The binding site poses a chemical problem of mixed character. Much of it is greasy and aromatic: Phe80, Phe81, Tyr91 and Tyr92 lie on the target's helices, with leucines such as Leu85 and Leu101 among them. Polar and charged groups, including Arg46, Glu70 and His104, share the same surface. A binder must cover the greasy parts with side chains of the right size and still suit the polar ones.

The target is a gluconate 2-dehydrogenase subunit 3 family protein from Actinomycetes. The binder is a 64-residue miniprotein with three helices. Helix 1 runs along Phe80, Phe81 and Thr84, while helix 3 covers Tyr92 and reaches Tyr45 and Arg46 near its end. All structures and binding effects described here are computed, not measured.

Target sequence: MSTLSTYQRDTFARLADVLIPATGSLPTATGAGTQDGLIDDALSYRPDLAEAFTRALELTVDTEATVAVELLASSHPEEFFALTLLTTGAYYLSPTVRETLKYHQGTPRPVHDDVETYVDMLESVVERGPLYRATD

Starting binder sequence: MTEAMKKAMEKMIKELSEQEDKFSPEQKEALRFLKKELKKGDSSNMPNINLILMPLAANFLLKQ

A model of the two together, with the target as the first chain:
Amino acid sequence: MSTLSTYQRDTFARLADVLIPATGSLPTATGAGTQDGLIDDALSYRPDLAEAFTRALELTVDTEATVAVELLASSHPEEFFALTLLTTGAYYLSPTVRETLKYHQGTPRPVHDDVETYVDMLESVVERGPLYRATD
Amino acid sequence: MTEAMKKAMEKMIKELSEQEDKFSPEQKEALRFLKKELKKGDSSNMPNINLILMPLAANFLLKQ
Repeated sequence: MSTLSTYQRDTFARLADVLIPATGSLPTATGAGTQDGLIDDALSYRPDLAEAFTRALELTVDTEATVAVELLASSHPEEFFALTLLTTGAYYLSPTVRETLKYHQGTPRPVHDDVETYVDMLESVVERGPLYRATD
Repeated sequence: MTEAMKKAMEKMIKELSEQEDKFSPEQKEALRFLKKELKKGDSSNMPNINLILMPLAANFLLKQ
């Protein structure tokens, strides 16, 4: 069962889309469904952050989302960190987001760093662990 | 990208650094890349920073 009320979930959804706007083929936070189930999963991983997360929503319930994020960042660092970590963590729990991150690295980036290779390796470690190594 | 998101990313990177002993060599290189790019303050590279930061944060900060 979700511990977030509908009102809290609506507030979260608005803040989340400011934190994670759509970028290329990556959806917004709400476009990935972050507010529906994924945030509850993230909170289950870090119940120690739930109080600060809830305070972030309470402080900003009547504030326009862009202004709210700046208020939290400037004046409420504990609450802001809980909000941002749980939002980005929940977003990454989306299979759609994970799949997009795995294959979206084809966009232009600094030629001296292989960002695509790093993301590919990180995905491999998270899913399977180092059970064996292929010969390079 | 806003100053607010930069502060959040800096804190996540700091906490990831405290767990660096658990990282693979590739994850250590990814962390070094994140520190370098965020220090530059170039907002045009923030999407690439997010692409690398999200898996590390999920694995080491969220799913503890």

Each round edits the current lead, the best design so far. An edit is carried forward only if the design becomes the new lead.

Round 1: Leu61→Phe

What happens when Leu61, near the end of the binder's helix 3, becomes the larger, aromatic Phe?

Result: The edit is predicted to bind much worse, so the starting design remains the lead. Leu61 packs against the target's Leu85, and its backbone hydrogen-bonds to Arg46. With Phe61 the model finds no placement it trusts, so the new contacts cannot be read. A likely reason is size: the ring may be too bulky for a spot that suits Leu.

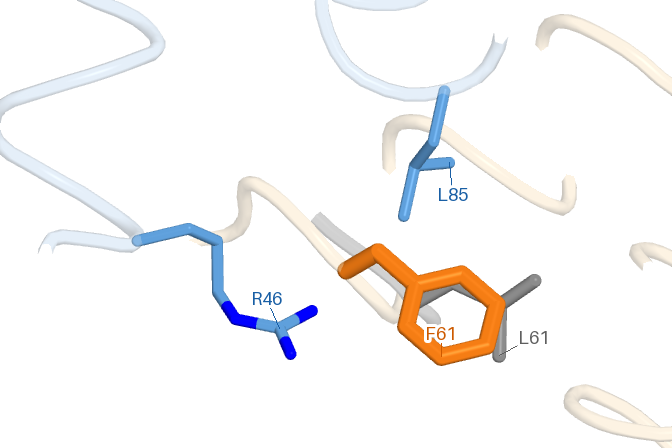
Leu61→Phe beside the target's Arg46 and Leu85, with the old side chain gray, the new one orange and the target blue. In every panel, a dashed line is a polar contact in that particular model; the text follows the consensus of the predictions, so the two can differ.

Round 2: Lys11→Arg/Pro55→Phe

Can helix 1 take a different positive charge at position 11 while helix 3 takes an aromatic ring at position 55?

Result: Binding is predicted to stay about the same, and the lead is unchanged. Arg11 keeps Lys11's contact with the target's Phe81. Pro55 packs on Tyr92, but Phe55 only grazes Tyr92 and Asp113. The binder also shifts, and Ala4 loses Phe80 while Met12 loses Phe81. Because the edits come together, any gain from one could hide a cost from the other.

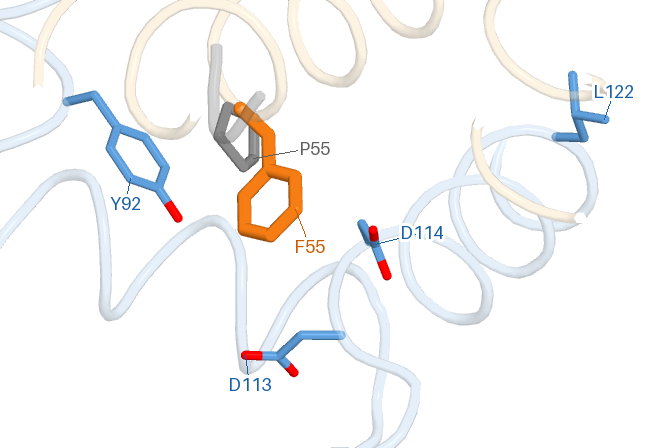
Pro55→Phe near the target's Tyr92, Asp113, Asp114 and Leu122.

Round 3: Glu15→Lys/Leu56→Phe

What follows from reversing the charge at position 15 on helix 1 and enlarging Leu56 on helix 3?

Result: The pair is predicted to weaken binding greatly, and the lead stays put. Glu15 packs against the target's Phe81, whereas Leu56 has no lasting contact with the target. After the edits, the predicted complex is too uncertain to interpret. Either the charge reversal or the added bulk could be responsible, and this round cannot separate them.

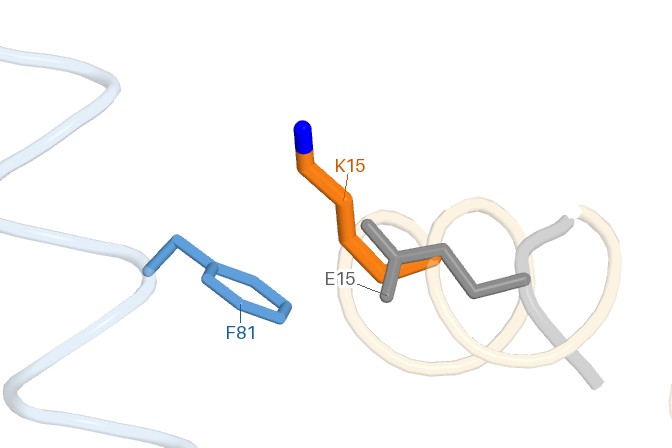
Glu15→Lys beside the target's Phe81.

Round 4: Lys11→Gln/Leu51→Ala

How does the lead respond when position 11 loses its charge and Leu51, on helix 3, shrinks to Ala?

Result: This design is predicted to bind much better and becomes the current lead, carrying Gln11 and Ala51. Gln11 still packs on the target's Phe81. Ala51 keeps Leu51's contact with Leu101 and adds Gln105. As the binder shifts, Met54 also reaches Leu101, though Met12 gives up Phe81. The smaller Ala may relieve crowding near Leu101, but the two edits are not tested apart.

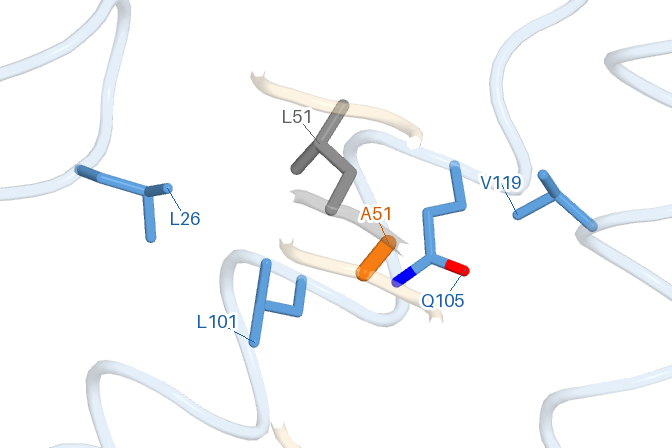
Leu51→Ala with the target's Leu26, Leu101, Gln105 and Val119.

Round 5: Asn45→Gln/Asn59→Gln

Does it matter if two Asn residues, one in the loop before helix 3 and one on that helix, each grow slightly longer?

Result: Little changes; predicted binding is about the same, and neither edit is kept. Residue 45 has no lasting target contact before or after. Asn59 lightly touches the target's Val126, and Gln59 loses even that. Met54 also lets go of Thr88 as the pose shifts. Both edits keep the side chains polar and uncharged at places that contribute little contact, which probably explains the small effect.

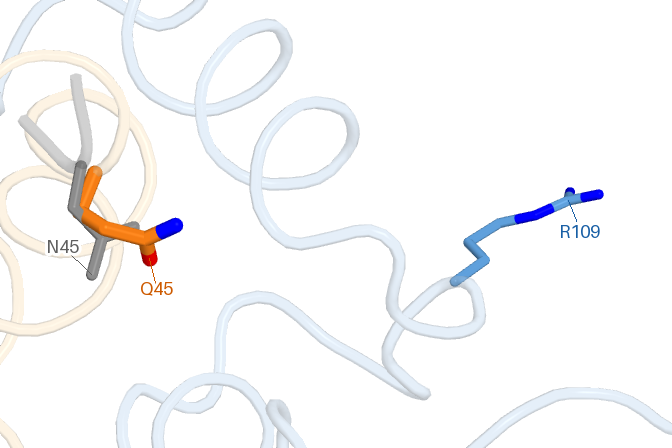
Asn45→Gln near the target's Arg109.

Round 6: Leu62→Phe

Can Leu62, close to the end of helix 3, be replaced by Phe?

Result: The edit is expected to hurt binding badly, so the lead keeps Leu62. That Leu packs among the target's Ala42, Tyr45, Gly89 and Leu93. With Phe62, the modelled complex is not reliable enough to show what replaces those contacts. The ring's extra size is a plausible cause, since Leu already meets several residues here.

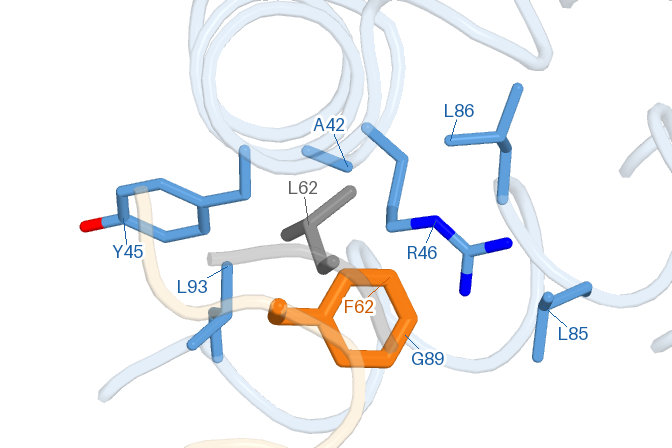
Leu62→Phe among the target's Ala42, Tyr45, Arg46, Leu85, Leu86, Gly89 and Leu93.

Round 7: Lys7→Glu/Leu56→Asn

What if Lys7 on helix 1 turns from positive to negative, while Leu56 on helix 3 turns from greasy to polar?

Result: The double edit is predicted to bind much worse and is set aside. The side chain of Lys7 hydrogen-bonds to the backbone of the target's Ala73, and Leu56 makes only slight contact with Val126. No dependable pose emerges for the new pair. Reversing the charge at position 7 may disrupt its polar contact, but the change at Leu56 could also contribute.

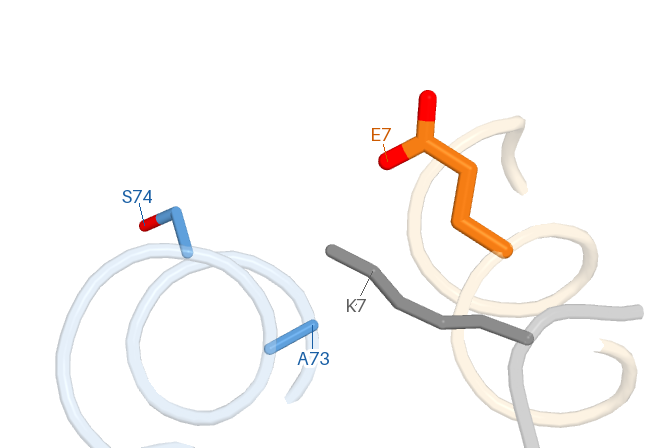
Lys7→Glu near the target's Ala73 and Ser74.

Round 8: Asp21→Gly/Phe33→Arg

How does the design fare when Asp21, on helix 1, loses its side chain and Phe33, on helix 2, becomes a charged Arg?

Result: Binding is predicted to weaken greatly, and the lead does not move. Asp21 has no steady contact with the target, but Phe33 packs on Tyr118. The model cannot place the edited binder with confidence. Swapping an aromatic ring for a charge at a contact with Tyr118 is a reasonable suspect, though Asp21→Gly is never tested alone.

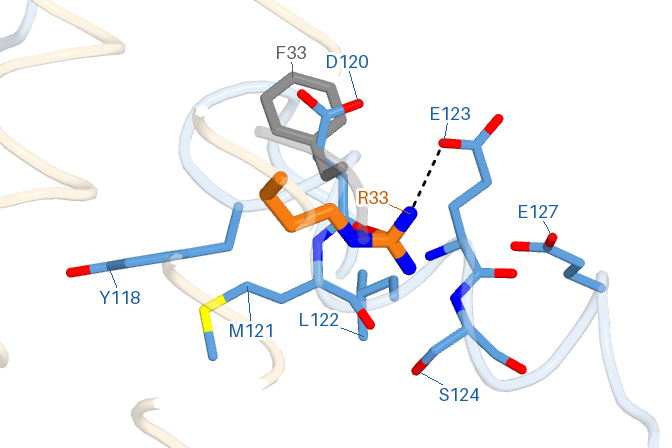
Phe33→Arg near the target's Tyr118, Asp120, Met121, Leu122, Glu123, Ser124 and Glu127.

Round 9: Gln11→Arg

With Ala51 in place, what does a positive charge at position 11 do?

Result: Arg11 is predicted to strengthen binding, and this design becomes the current lead, with Arg11 and Ala51. Both Gln11 and Arg11 pack on the target's Phe81, so the list of contacts at this position does not explain the gain. Arg is longer and charged, which may suit the aromatic ring better. The binder also shifts, bringing Pro47 onto His104.

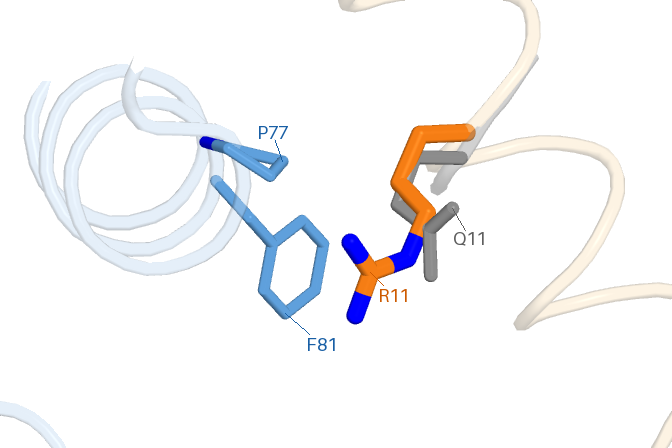
Gln11→Arg beside the target's Pro77 and Phe81.

Round 10: Ala4→Gly/Pro55→Ala

Can helix 1 lose the small side chain of Ala4 while Pro55, on helix 3, becomes Ala?

Result: The pair is predicted to bind much worse, and the lead keeps both original residues. Ala4 lightly touches the target's Val69, Glu70, Ala73 and Phe80; Gly4 reaches only the last two. Ala55 still packs on Tyr92, as Pro55 does. Ile52 gains Tyr118, but Pro47 loses His104 and Met54 loses Tyr92. This round alone cannot divide the blame.

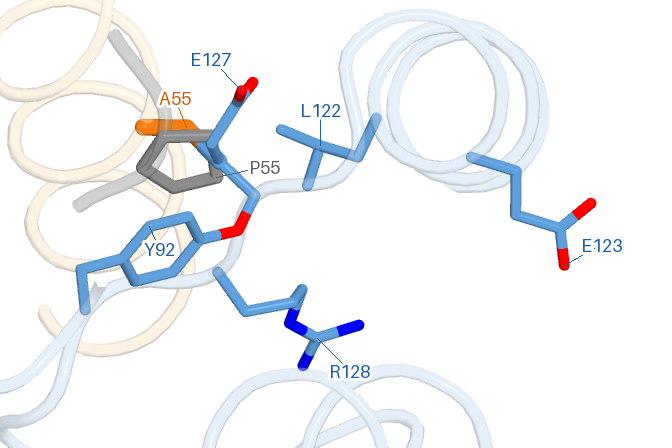
Pro55→Ala with the target's Tyr92, Leu122, Glu123, Glu127 and Arg128.

Round 11: Pro55→Ala/Lys63→Pro

What happens if Pro55 becomes Ala again, this time alongside Lys63→Pro in the loop after helix 3?

Result: This combination is expected to hurt binding severely, so the lead holds. Ala55 again stays on the target's Tyr92. Lys63 packs on Tyr45, but Pro63 hardly meets it. Leu62 loses Ala42 and Tyr45, and Pro47 loses His104, while Phe33 and Ile52 gain Met121. Losing the long Lys chain may matter, but the edits are still joined.

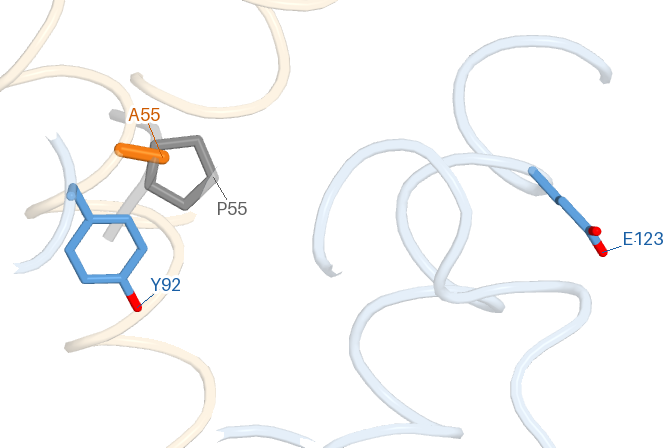
Pro55→Ala near the target's Tyr92 and Glu123.

Round 12: Ala4→Gly

What does Ala4→Gly do on its own?

Result: The single edit is predicted to bind worse, and Ala4 stays in the lead. Gly4 keeps slight contact with the target's Ala73 and Phe80 but gives up Val69 and Glu70. Met12 gains Leu85, while Pro47 loses His104 and Met54 loses Tyr92. Gly also tends to loosen helices, which may add to the cost of the missing side chain.

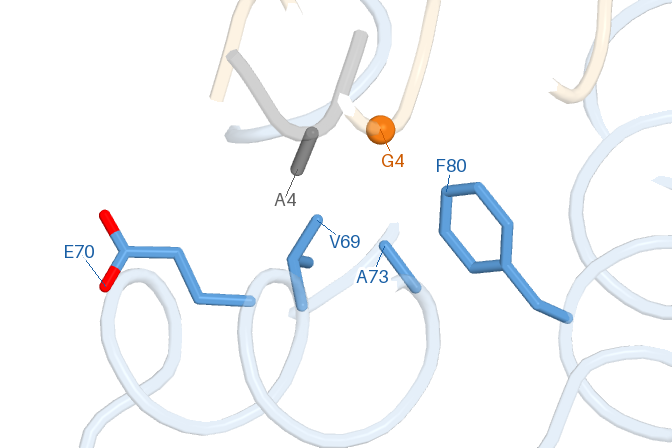
Ala4→Gly with the target's Val69, Glu70, Ala73 and Phe80.

Round 13: Leu62→Phe

Now that the lead carries Arg11, does Phe62 fare differently?

Result: It is again predicted to weaken binding greatly, and Leu62 stays. This time the pose can be read. Phe62 keeps the target's Ala42, Tyr45 and Gly89 and adds Arg46, Leu85 and Leu86. Elsewhere, Pro47 loses His104, Met54 loses Tyr91 and Ala58 loses Tyr92. The larger ring may win local contact at the expense of the wider fit.

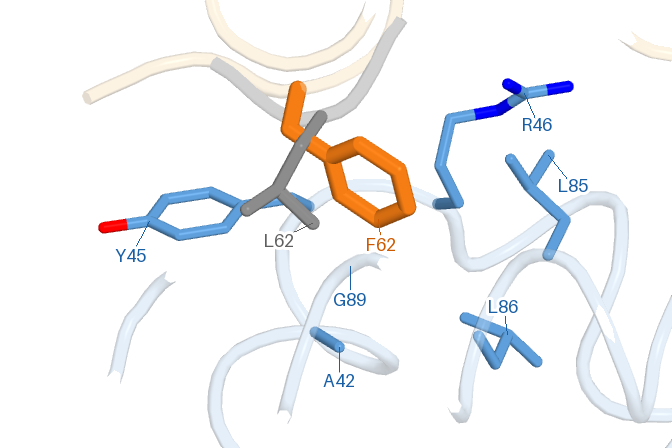
Leu62→Phe, with the old binder laid onto the new pose, near the target's Ala42, Tyr45, Arg46, Leu85, Leu86 and Gly89.

Round 14: Asn50→Leu/Asn59→Lys

Can helix 3 exchange two Asn residues for a greasy Leu at 50 and a charged Lys at 59?

Result: No clear difference is predicted, and the lead is unchanged. Leu50 touches the target's Leu26 and Leu101 as lightly as Asn50 does. Lys59 loses a faint contact with Val126. Ala4 gains Phe80 and Ala51 packs on Leu101, yet these additions bring no overall gain. Both positions seem to lie where contact is slight.

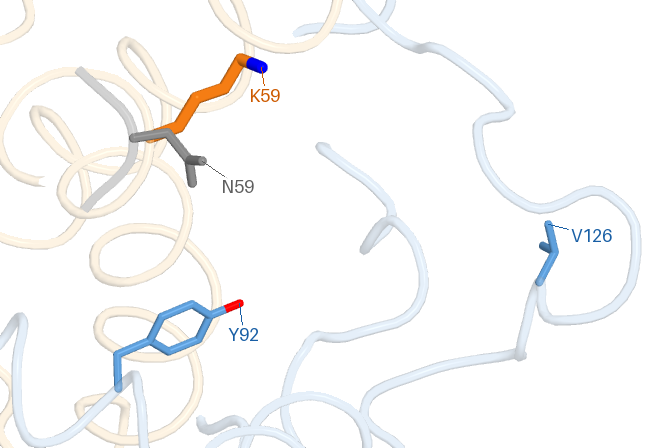
Asn59→Lys near the target's Tyr92 and Val126.

Round 15: Asn50→Leu/Met54→Gly

What if Leu50 is paired with the removal of the Met54 side chain, also on helix 3?

Result: Predicted binding again comes out about the same, so neither edit is adopted. Met54 packs on the target's Thr88, Tyr91, Tyr92 and Leu101; Gly54 only brushes Tyr92. Leu50 now packs on Tyr91 and Leu101, and Met12, Met46 and Pro47 gain contacts too. The greasy Leu may offset the missing Met, so the result does not show that Met54 is dispensable alone.

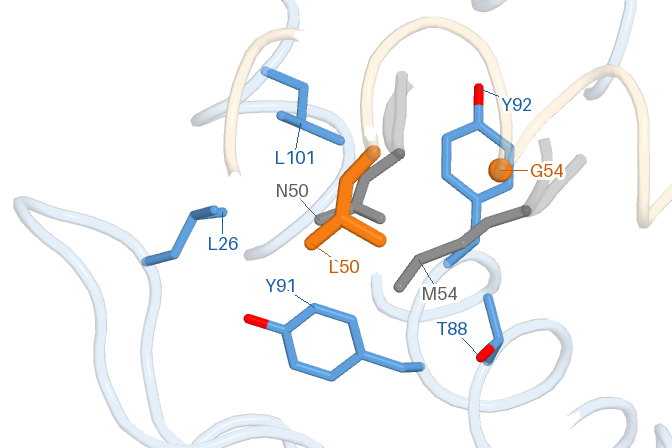
Met54→Gly/Asn50→Leu among the target's Leu26, Thr88, Tyr91, Tyr92 and Leu101.

Round 16: Lys63→Pro

How does the lead take Lys63→Pro by itself?

Result: The edit is predicted to bind much worse, and Lys63 remains. Its packing on the target's Tyr45 shrinks to a slight touch with Pro63. Met1 gains Val18 and Leu19, and Ala4 gains Phe80, but Pro47 loses His104, Met54 loses Tyr91 and Leu62 loses Ala42. Pro lacks the length and charge of Lys, a likely part of the problem.

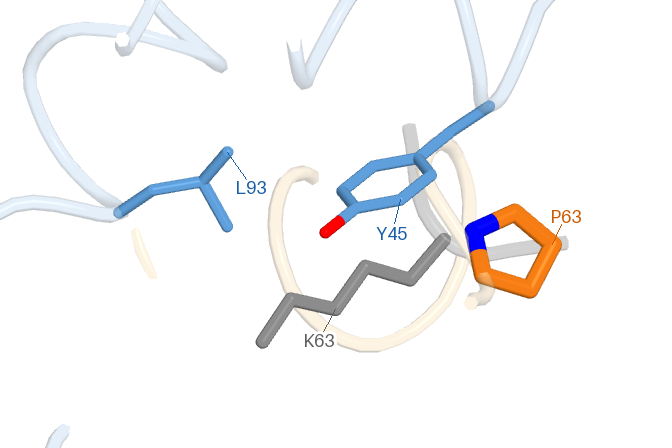
Lys63→Pro beside the target's Tyr45 and Leu93.

Round 17: Asn48→Ile

Does a greasy side chain help at position 48, near the start of helix 3?

Result: Ile48 is predicted to weaken binding greatly, so the lead keeps Asn48. Asn48 lightly touches the target's His104, whereas Ile48 packs on Val115. Pro47 loses His104 as the pose shifts. Exchanging a polar side chain for a greasy one may suit Val115 but not the surroundings as a whole; the contacts do not fully explain so large a drop.

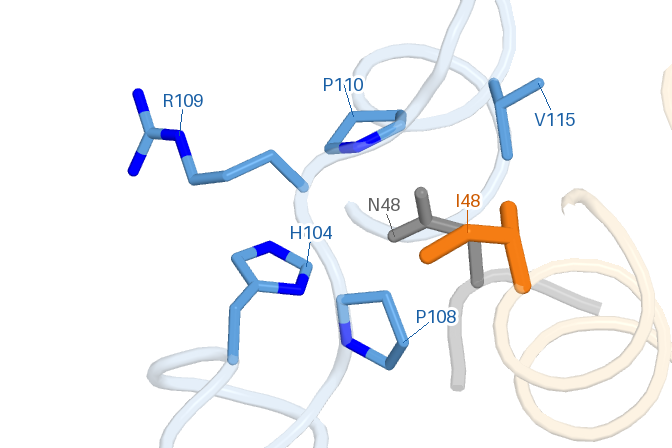
Asn48→Ile near the target's His104, Pro108, Arg109, Pro110 and Val115.

The best design overall is the lead from Round 9. It differs from the start by Lys11→Arg and Leu51→Ala, and is predicted to bind much better than the start.

Final binder sequence: MTEAMKKAMERMIKELSEQEDKFSPEQKEALRFLKKELKKGDSSNMPNINAILMPLAANFLLKQ

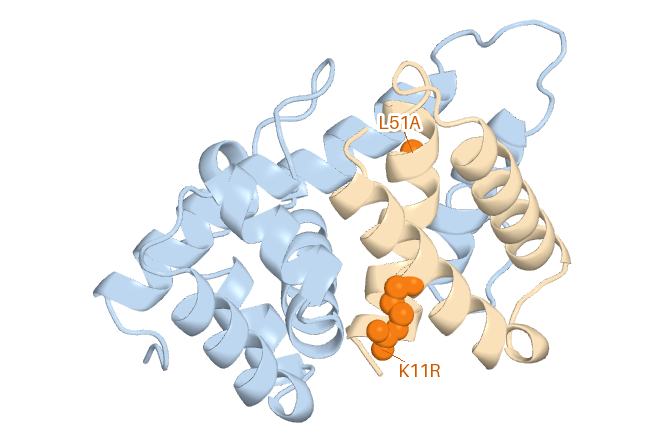
The whole final complex, with the target pale blue, the binder pale orange and the side chains that differ from the start shown as orange spheres.

What this target wants from a binder

The predictions favor a closely fitted helix 3. Leu61 and Leu62 meet the target around Leu85, Ala42, Tyr45 and Gly89, and Phe is disfavored at both. At 62, it fails even when it touches more residues. Lys63 should stay long and charged beside Tyr45, and position 48 should stay polar. A small Ala at 51 belongs to the best design, though its benefit is never separated from the edit at 11.

On helix 1, Arg11 is favored over Gln against Phe81; Arg and Lys are never compared alone. Ala4 is favored over Gly. Lys7, Glu15 and Phe33 are best left alone for now: changing the charge or aromatic character there goes badly, but always alongside another edit. Pro55→Ala and changes at Leu56 carry the same doubt.

Positions 45, 50 and 59 look tolerant in the pairs tried. Met54 covers Tyr91 and Tyr92, and its loss seems bearable only in company with Leu50. Finally, Pro47's contact with His104 appears when the lead improves in Round 9 and disappears in every later design predicted to bind worse. That makes it a useful sign of a well-seated binder, not a proven cause. The broader lesson is to avoid extra bulk where Leu already fits, and to judge an edit by the whole interface, not by the contacts it gains locally.